Shaping a minibinder against a DUF3788 family protein

Our target was a DUF3788 family protein, or possibly one domain of it, from an unclassified member of the candidate division Zixibacteria. Its site spread across strands, loops and neighbouring helices, mixing aromatic side chains with positively charged ones.

The target sequence: MKNKKVTSKTLSNTLRIKSVKEVINSLPTEIQGLVFEIKSRMRKLEGVEEKVMYDGLAKEEVPAFNLGKRQLFHLHIESEKHGQVIAGTVSINVKDFEPYLMDSHAVSQNLKKTIASQKVYRGTKWVFIPLNNLDEVGEFLDLIKLKYEFYKFGGE

The starting binder, 94 residues long: DDVEELEELFEEFLESEDPDEGYYQELAAIVSDLFKKALARGNSAAAQAILDKLKEFLDRLPPDVDPDDGSHPYVLYDLFMQMEQILDEYRRRQ

Folding the sequences together gives this model.
Amino acid sequence: MKNKKVTSKTLSNTLRIKSVKEVINSLPTEIQGLVFEIKSRMRKLEGVEEKVMYDGLAKEEVPAFNLGKRQLFHLHIESEKHGQVIAGTVSINVKDFEPYLMDSHAVSQNLKKTIASQKVYRGTKWVFIPLNNLDEVGEFLDLIKLKYEFYKFGGE
Amino acid sequence: DDVEELEELFEEFLESEDPDEGYYQELAAIVSDLFKKALARGNSAAAQAILDKLKEFLDRLPPDVDPDDGSHPYVLYDLFMQMEQILDEYRRRQ
């Protein structure tokens, strides 16, 4: 069997992938506070585990938050061209979760509009949501809490 | 060329029985490097070709693989979505 790790481009880059801790520590103090708030609120959800996910574009390890094997969301750290900011990426199943969230008063109208406009790929919308302050974090985590509740109590 | 190299790597992946997480990360790194290289040279057609090849690969995964299931190539789905957003933004500025 041929060794598929022999591409010269990959070999030159495989020596260094930033860890979650390194990525977070590189952020401005205010933005680190947003990450800690997210982690704090996710720890309160029973059964949710923080995992490490690889961001192939940034070549970084980032936090992901899972209920069992289902990922509720993950963070991106290099989502803006003007500096280091954070964003949340949430996948939304179009046939089951999307109608549920659109009927919920817990999800802001701004997020509903953003989600409604997203492209669908394999029955799923992948929604990238910049998180610039505690209010945006709160709105995002309200959506995540709804996803958590949907799959913990109603999904298979 | 770069697209042909990707196709060979993706075909070998599809024939693989139990790729580990490192294999997914390696593929993601290769695709990402080629995509960034194309955009750095201003060659959006080459960047699109790389994106299209990744999409072709993802479309061939078994239909019972849930993209929301983080136990499989979630890294590659995430990469695809990020690349698509970047290329859309690049073209809007042109």

At the outset, the binder's fourth helix lay against target Met53, His74, His76, Tyr121 and Trp126. Its second helix met the target stretch from Tyr54 to Lys59, its third reached target Tyr121 and Arg122, and a loop paired with target Arg70 and Lys147.

Structures and the effects of swaps were all computed predictions, not measurements. Each mutant was built on, and compared with, the best design so far, which we'll call the baseline.

1. Incorporating Pro63→Trp and Gln82→Arg was predicted to leave affinity about the same. The loop tryptophan rested against target Arg122, which proline had only grazed. In helix 4, arginine gave up glutamine's hydrogen bond to target Asp55 and contact with His76, but reached target Phe128 and formed a salt bridge with Glu78. Gains and losses may have cancelled, and neither swap was kept.

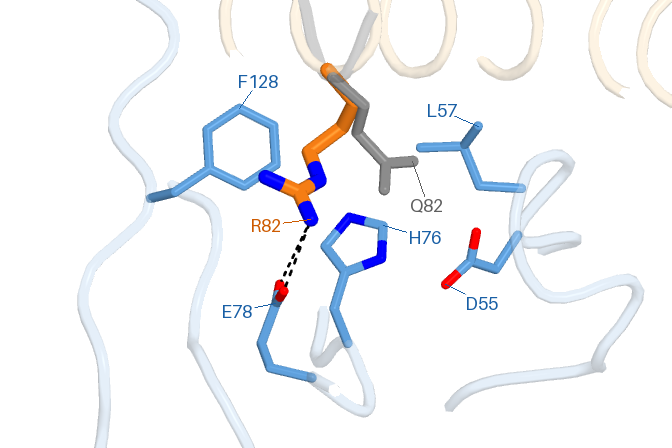
Binder Gln82→Arg is shown with the old side chain in gray, the new in orange, and target Asp55, Leu57, His76, Glu78 and Phe128 in blue. Only one of the repeated predictions is pictured each time, with dashes for its possible hydrogen bonds; the discussion ignores those that don't recur across predictions.

2. For the Glu5→Phe and Gln85→Ala mutant, the computed verdict was an equivalent binder. Glu5, in helix 1, had brushed target Thr7, and Gln85, in helix 4, target Phe128. Neither replacement made a lasting contact, but there was apparently little to lose. The baseline stood.

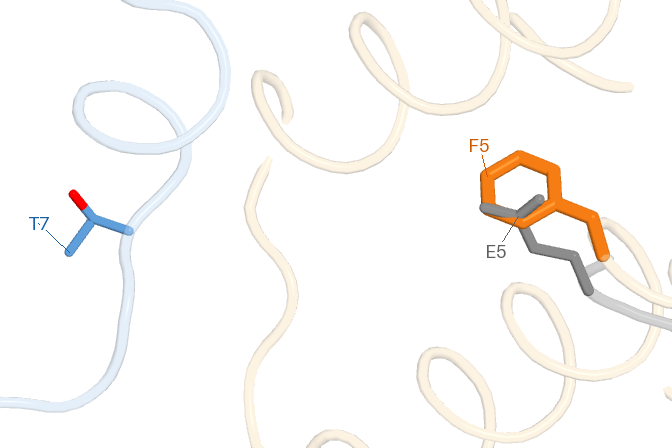
Binder Glu5→Phe is shown with target Thr7.

3. With Ala29→Ser and Tyr74→Asn applied, binding was expected to strengthen. Serine's hydroxyl gave helix 2 a hydrogen bond to target Tyr54. In helix 4, the tyrosine had touched target Met53, Gln71, His74 and Trp126, whereas asparagine kept only Trp126. Meanwhile, binder Pro67 gained contact with target Thr124, and binder Asp78 with Trp126. Perhaps the smaller residue let its neighbours settle, though neither swap could be credited alone. Both entered the baseline.

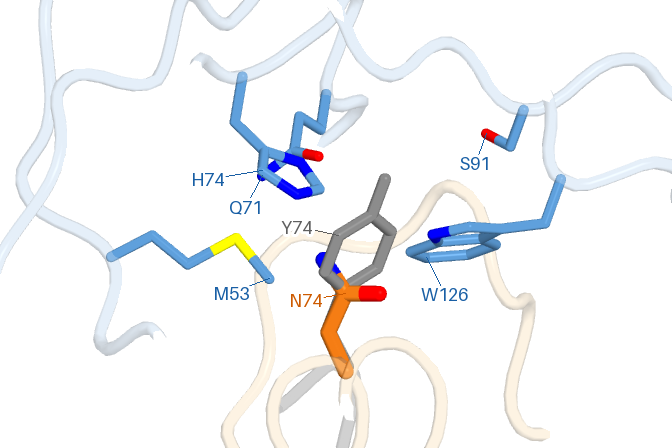
Binder Tyr74→Asn is shown among target Met53, Gln71, His74 and Trp126.

4. Met81→Lys with Glu84→Asp amounted to a neutral change in modelled binding. Both sat in helix 4. Lysine lost methionine's contact with target Tyr121 but still lay against Trp126 and Phe128, plausibly through its hydrocarbon stem. Aspartate preserved the salt bridge to target Lys119. Neither was carried forward.

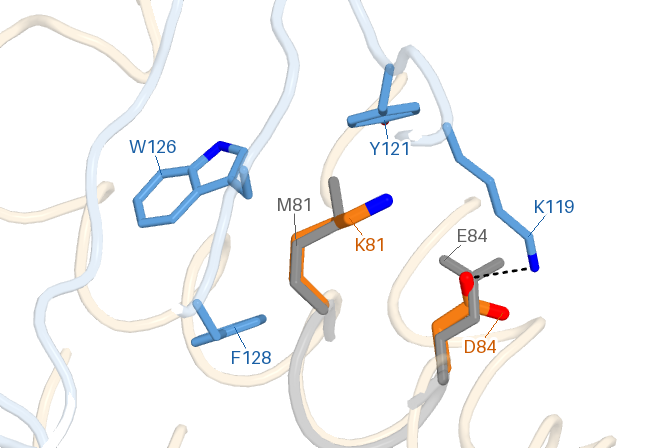
Binder Met81→Lys and Glu84→Asp appear with target Lys119, Tyr121, Trp126 and Phe128.

5. Introducing Glu8→His and Glu12→Tyr hardly altered predicted affinity. On helix 1, position 8 had no stable partner before or after. Tyrosine kept glutamate's contact with target Val6 and added a hydrogen bond to the backbone of target Lys5, while binder Pro67 lost target Thr124. The extra bond brought no evident net benefit, and the baseline stayed.

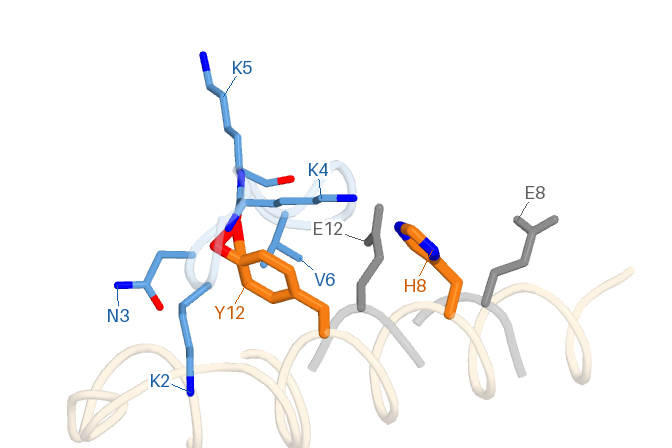
Binder Glu8→His and Glu12→Tyr appear with target Lys2 through Val6.

6. On Asp69→Glu with Arg93→Ala, the predicted verdict was a comparable binder. Loop position 69 kept its charge and only skimmed target Lys69, and now Gln71 too. Alanine removed helix 4's faint contact with target His82. Both positions seemed peripheral, and the swaps were dropped.

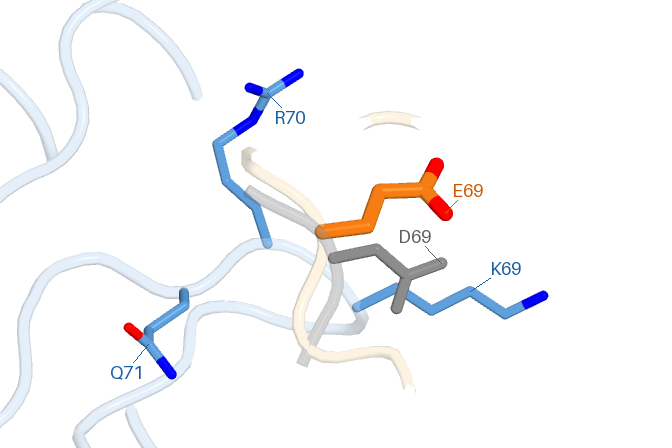
Binder Asp69→Glu is drawn with target Lys69, Arg70 and Gln71.

7. When Tyr23→Phe, Asp59→Tyr and Asp66→Ser were applied, predicted binding weakened sharply. In the baseline, Tyr23 in helix 2 touched target Val6, Asp59 in helix 3 hydrogen-bonded to target Tyr121, and loop residue Asp66 formed a salt bridge with target Arg70. The mutant could not be placed reliably on the target, so its contacts were unknown. Losing the two acids was a plausible cause, but only a guess. The baseline held.

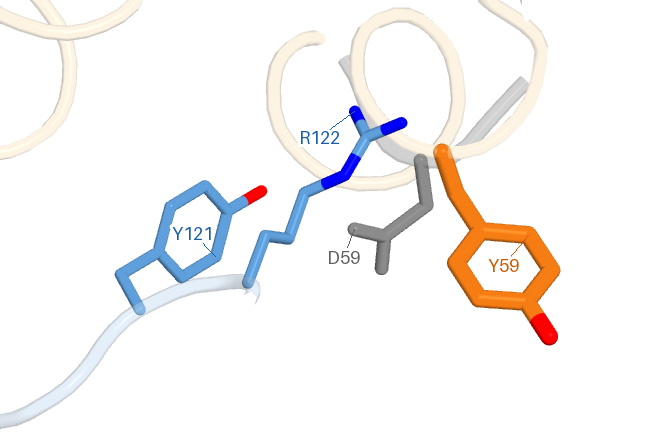
Binder Asp59→Tyr is drawn with target Tyr121 and Arg122.

8. Think of Gln25→Asn with Gln85→Arg as a predicted upgrade to binding. The shorter amide in helix 2 still leaned on target Tyr54. Arginine settled against target Phe128, which glutamine had scarcely reached, and formed a salt bridge with target Glu78. Binder Ser29 also switched its hydrogen bond from target Tyr54 to Lys59. Arginine's length and charge may have suited this patch, though its effect was not isolated. Both swaps joined the baseline.

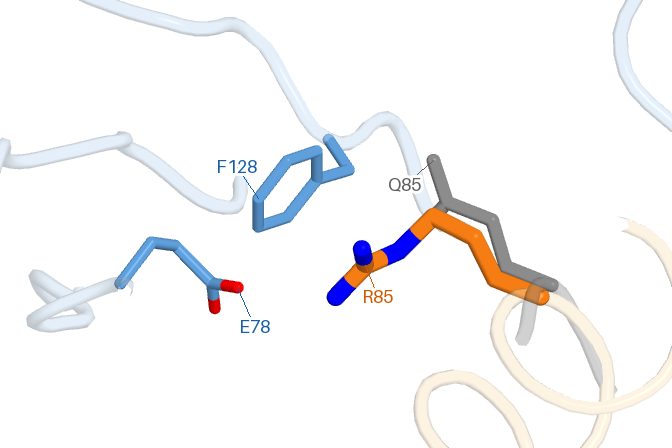
Binder Gln85→Arg is shown with target Glu78 and Phe128.

9. Incorporating Ala28→Tyr and Ser32→Tyr was predicted to reduce affinity greatly. The small helix 2 residues had faced the target loop around Gly56, with serine bonding to its backbone. Tyr28 now touched target Tyr54 through Leu57 and made new hydrogen bonds, while Tyr32 lay on Leu57. But serine's bond vanished, binder Lys36 let go of target Leu57, and binder Ser29 lost target Lys59. The bulky rings probably disturbed a close fit. Neither was retained.

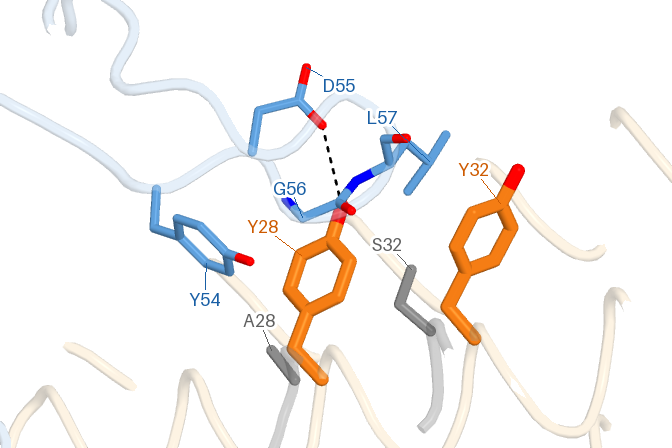
Binder Ala28→Tyr and Ser32→Tyr appear with target Tyr54, Asp55, Gly56 and Leu57.

10. For Ala28→Tyr with Ser29→Gly, the computed verdict was a severely impaired binder. This time the tyrosine rested only on target Gly56. Glycine lost the hydrogen bond to target Lys59, and it also tends to loosen helices. Tyr28 was the common suspect in this mutant and the previous one, although it was never tested alone. The baseline was unchanged.

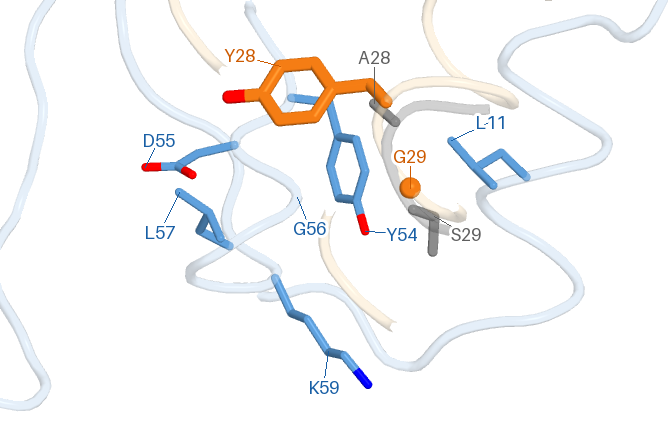
Binder Ala28→Tyr and Ser29→Gly appear with target residues including Tyr54, Gly56 and Lys59.

11. With Glu26→Gln and Asp78→Asn applied, binding was expected to weaken. In helix 2, position 26 moved from target Val6 to Leu11. In helix 4, Asp78 had hydrogen-bonded to target His74 and His76, despite lying near the like charge of target Asp55. Asparagine removed that charge and kept the packing, but lost the His76 bond. Holding both histidines may have mattered more than easing repulsion. Both swaps were discarded.

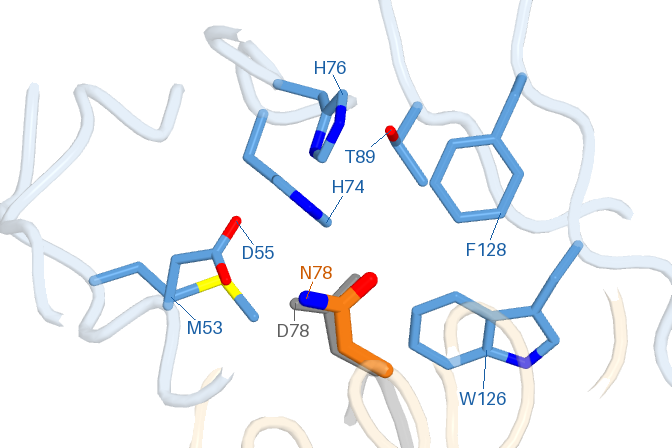
Binder Asp78→Asn is shown among target Met53, Asp55, His74, His76 and Trp126.

12. Glu26→Lys with Asp78→Asn came out as a downgrade in modelled binding. Lysine left target Val6 for Leu11 and Leu15 and bonded to the backbone of target Ser8. Asparagine again missed target His76. A similar loss with different residues at binder position 26 pointed toward the shared Asn78, though both mutants also lacked Glu26. The baseline remained.

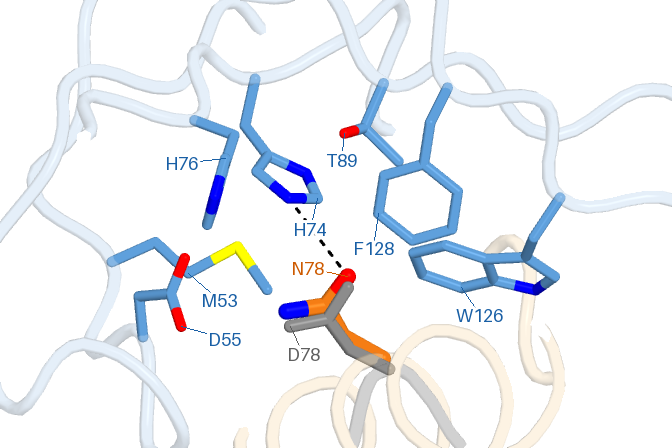
Binder Asp78→Asn is drawn with target Asp55, His74, His76 and their neighbours.

13. Introducing Asp33→Thr and Asp68→Asn left predicted affinity much as it was. In helix 2, a salt bridge to target Lys59 became a hydrogen bond. In the loop, position 68 lost salt bridges to target Arg70 and Lys147 and hydrogen bonds to Gln71 and Ser91, bonding instead to target Thr124. The contacts did not explain why this cost so little. Neither swap was adopted.

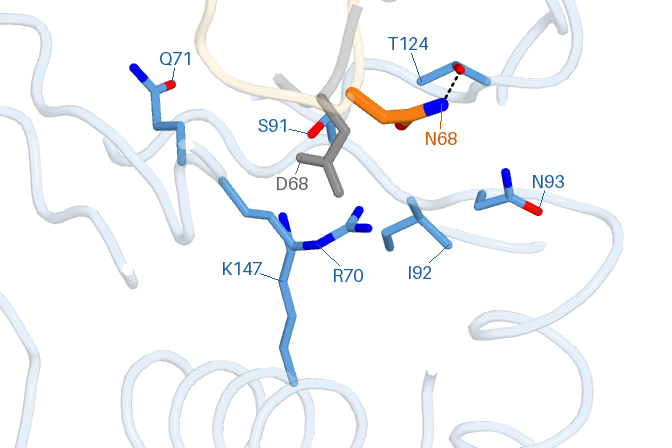
Binder Asp68→Asn is shown with target Arg70, Gln71, Ser91, Thr124 and Lys147.

14. On Glu12→Trp, Phe35→Val and Arg85→Tyr, the predicted verdict was an impaired binder. Tryptophan spread over target Lys4, Thr7 and Leu11, where glutamate had just brushed Lys4. Tyrosine, however, lost arginine's contacts with target Glu78 and Phe128, and binder Glu84 lost target Lys119. Position 35, in helix 2, had no persistent target contact either way, but shrinking it might have unsettled the binder's own fold. The baseline stood.

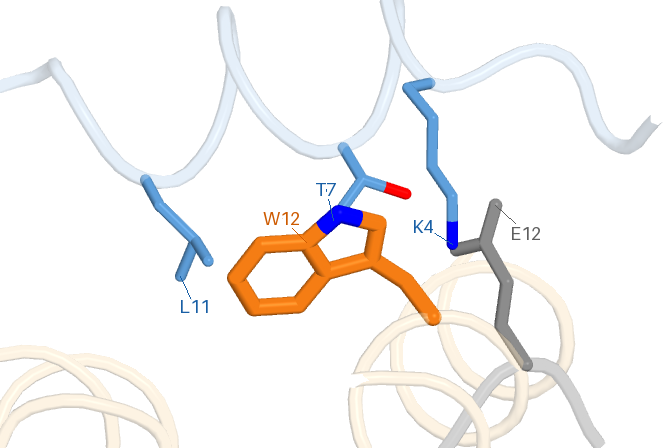
Binder Glu12→Trp appears with target Lys4, Thr7 and Leu11.

15. When Glu5→Arg, Pro73→Ala and Met81→Phe were applied, predicted binding strengthened. Positions 5 and 73 made no stable target contact before or after. Phenylalanine lay against target Tyr121 and Trp126, as methionine had. Binder Asp59 regained a backbone hydrogen bond to target Tyr121, while binder Arg85 lost its salt bridge. A ring may have fitted the aromatic patch better, or removing proline may have steadied helix 4, but the contacts could not decide. All three were kept.

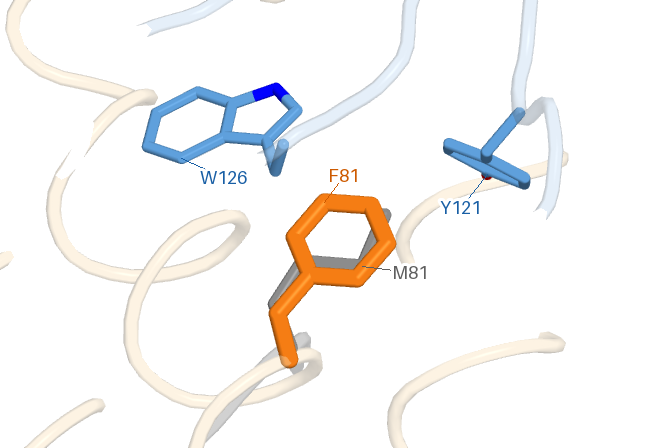
Binder Met81→Phe is shown with target Tyr121 and Trp126.

That mutant was the best overall, with a confidently modelled interface and predicted binding far better than the start. It carried Glu5→Arg, Gln25→Asn, Ala29→Ser, Pro73→Ala, Tyr74→Asn, Met81→Phe and Gln85→Arg.

Its sequence: DDVERLEELFEEFLESEDPDEGYYNELASIVSDLFKKALARGNSAAAQAILDKLKEFLDRLPPDVDPDDGSHANVLYDLFFQMERILDEYRRRQ

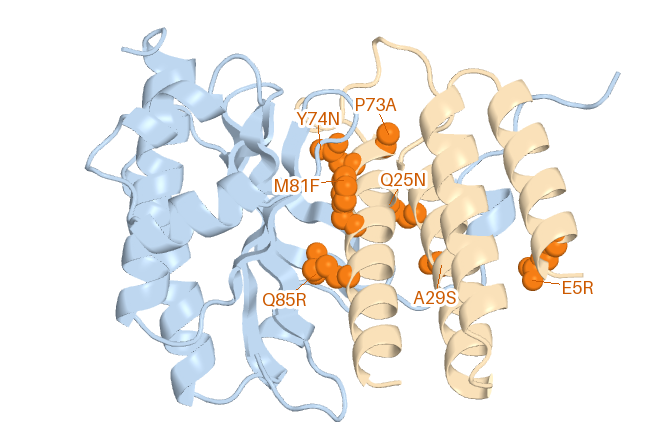
The whole final complex is shown with the target pale blue, the binder pale orange, and side chains that differ from the start as orange spheres.

So what did this target want? The predictions favored an interface centred on binder helix 4: aromatic Tyr77 and Phe81 against target Tyr121 and Trp126, an aspartate at 78 holding target His74 and His76, and hydrophobic Leu79 and Ile86 on target Leu57. A compact asparagine at binder position 74 and a long arginine at 85, reaching target Phe128, belonged to the favored combinations, though, like Phe81, neither was tested alone.

Along binder helix 2, the predictions favored small side chains: alanine at 28 and hydrogen-bonding serines at 29 and 32. They argued against crowding the target's Gly56 loop with rings or neutralizing binder Asp78, and against changing binder Tyr23, Asp59 and Asp66 together. Mutants with larger aromatics at binder positions 12 or 63 added contacts without any predicted gain.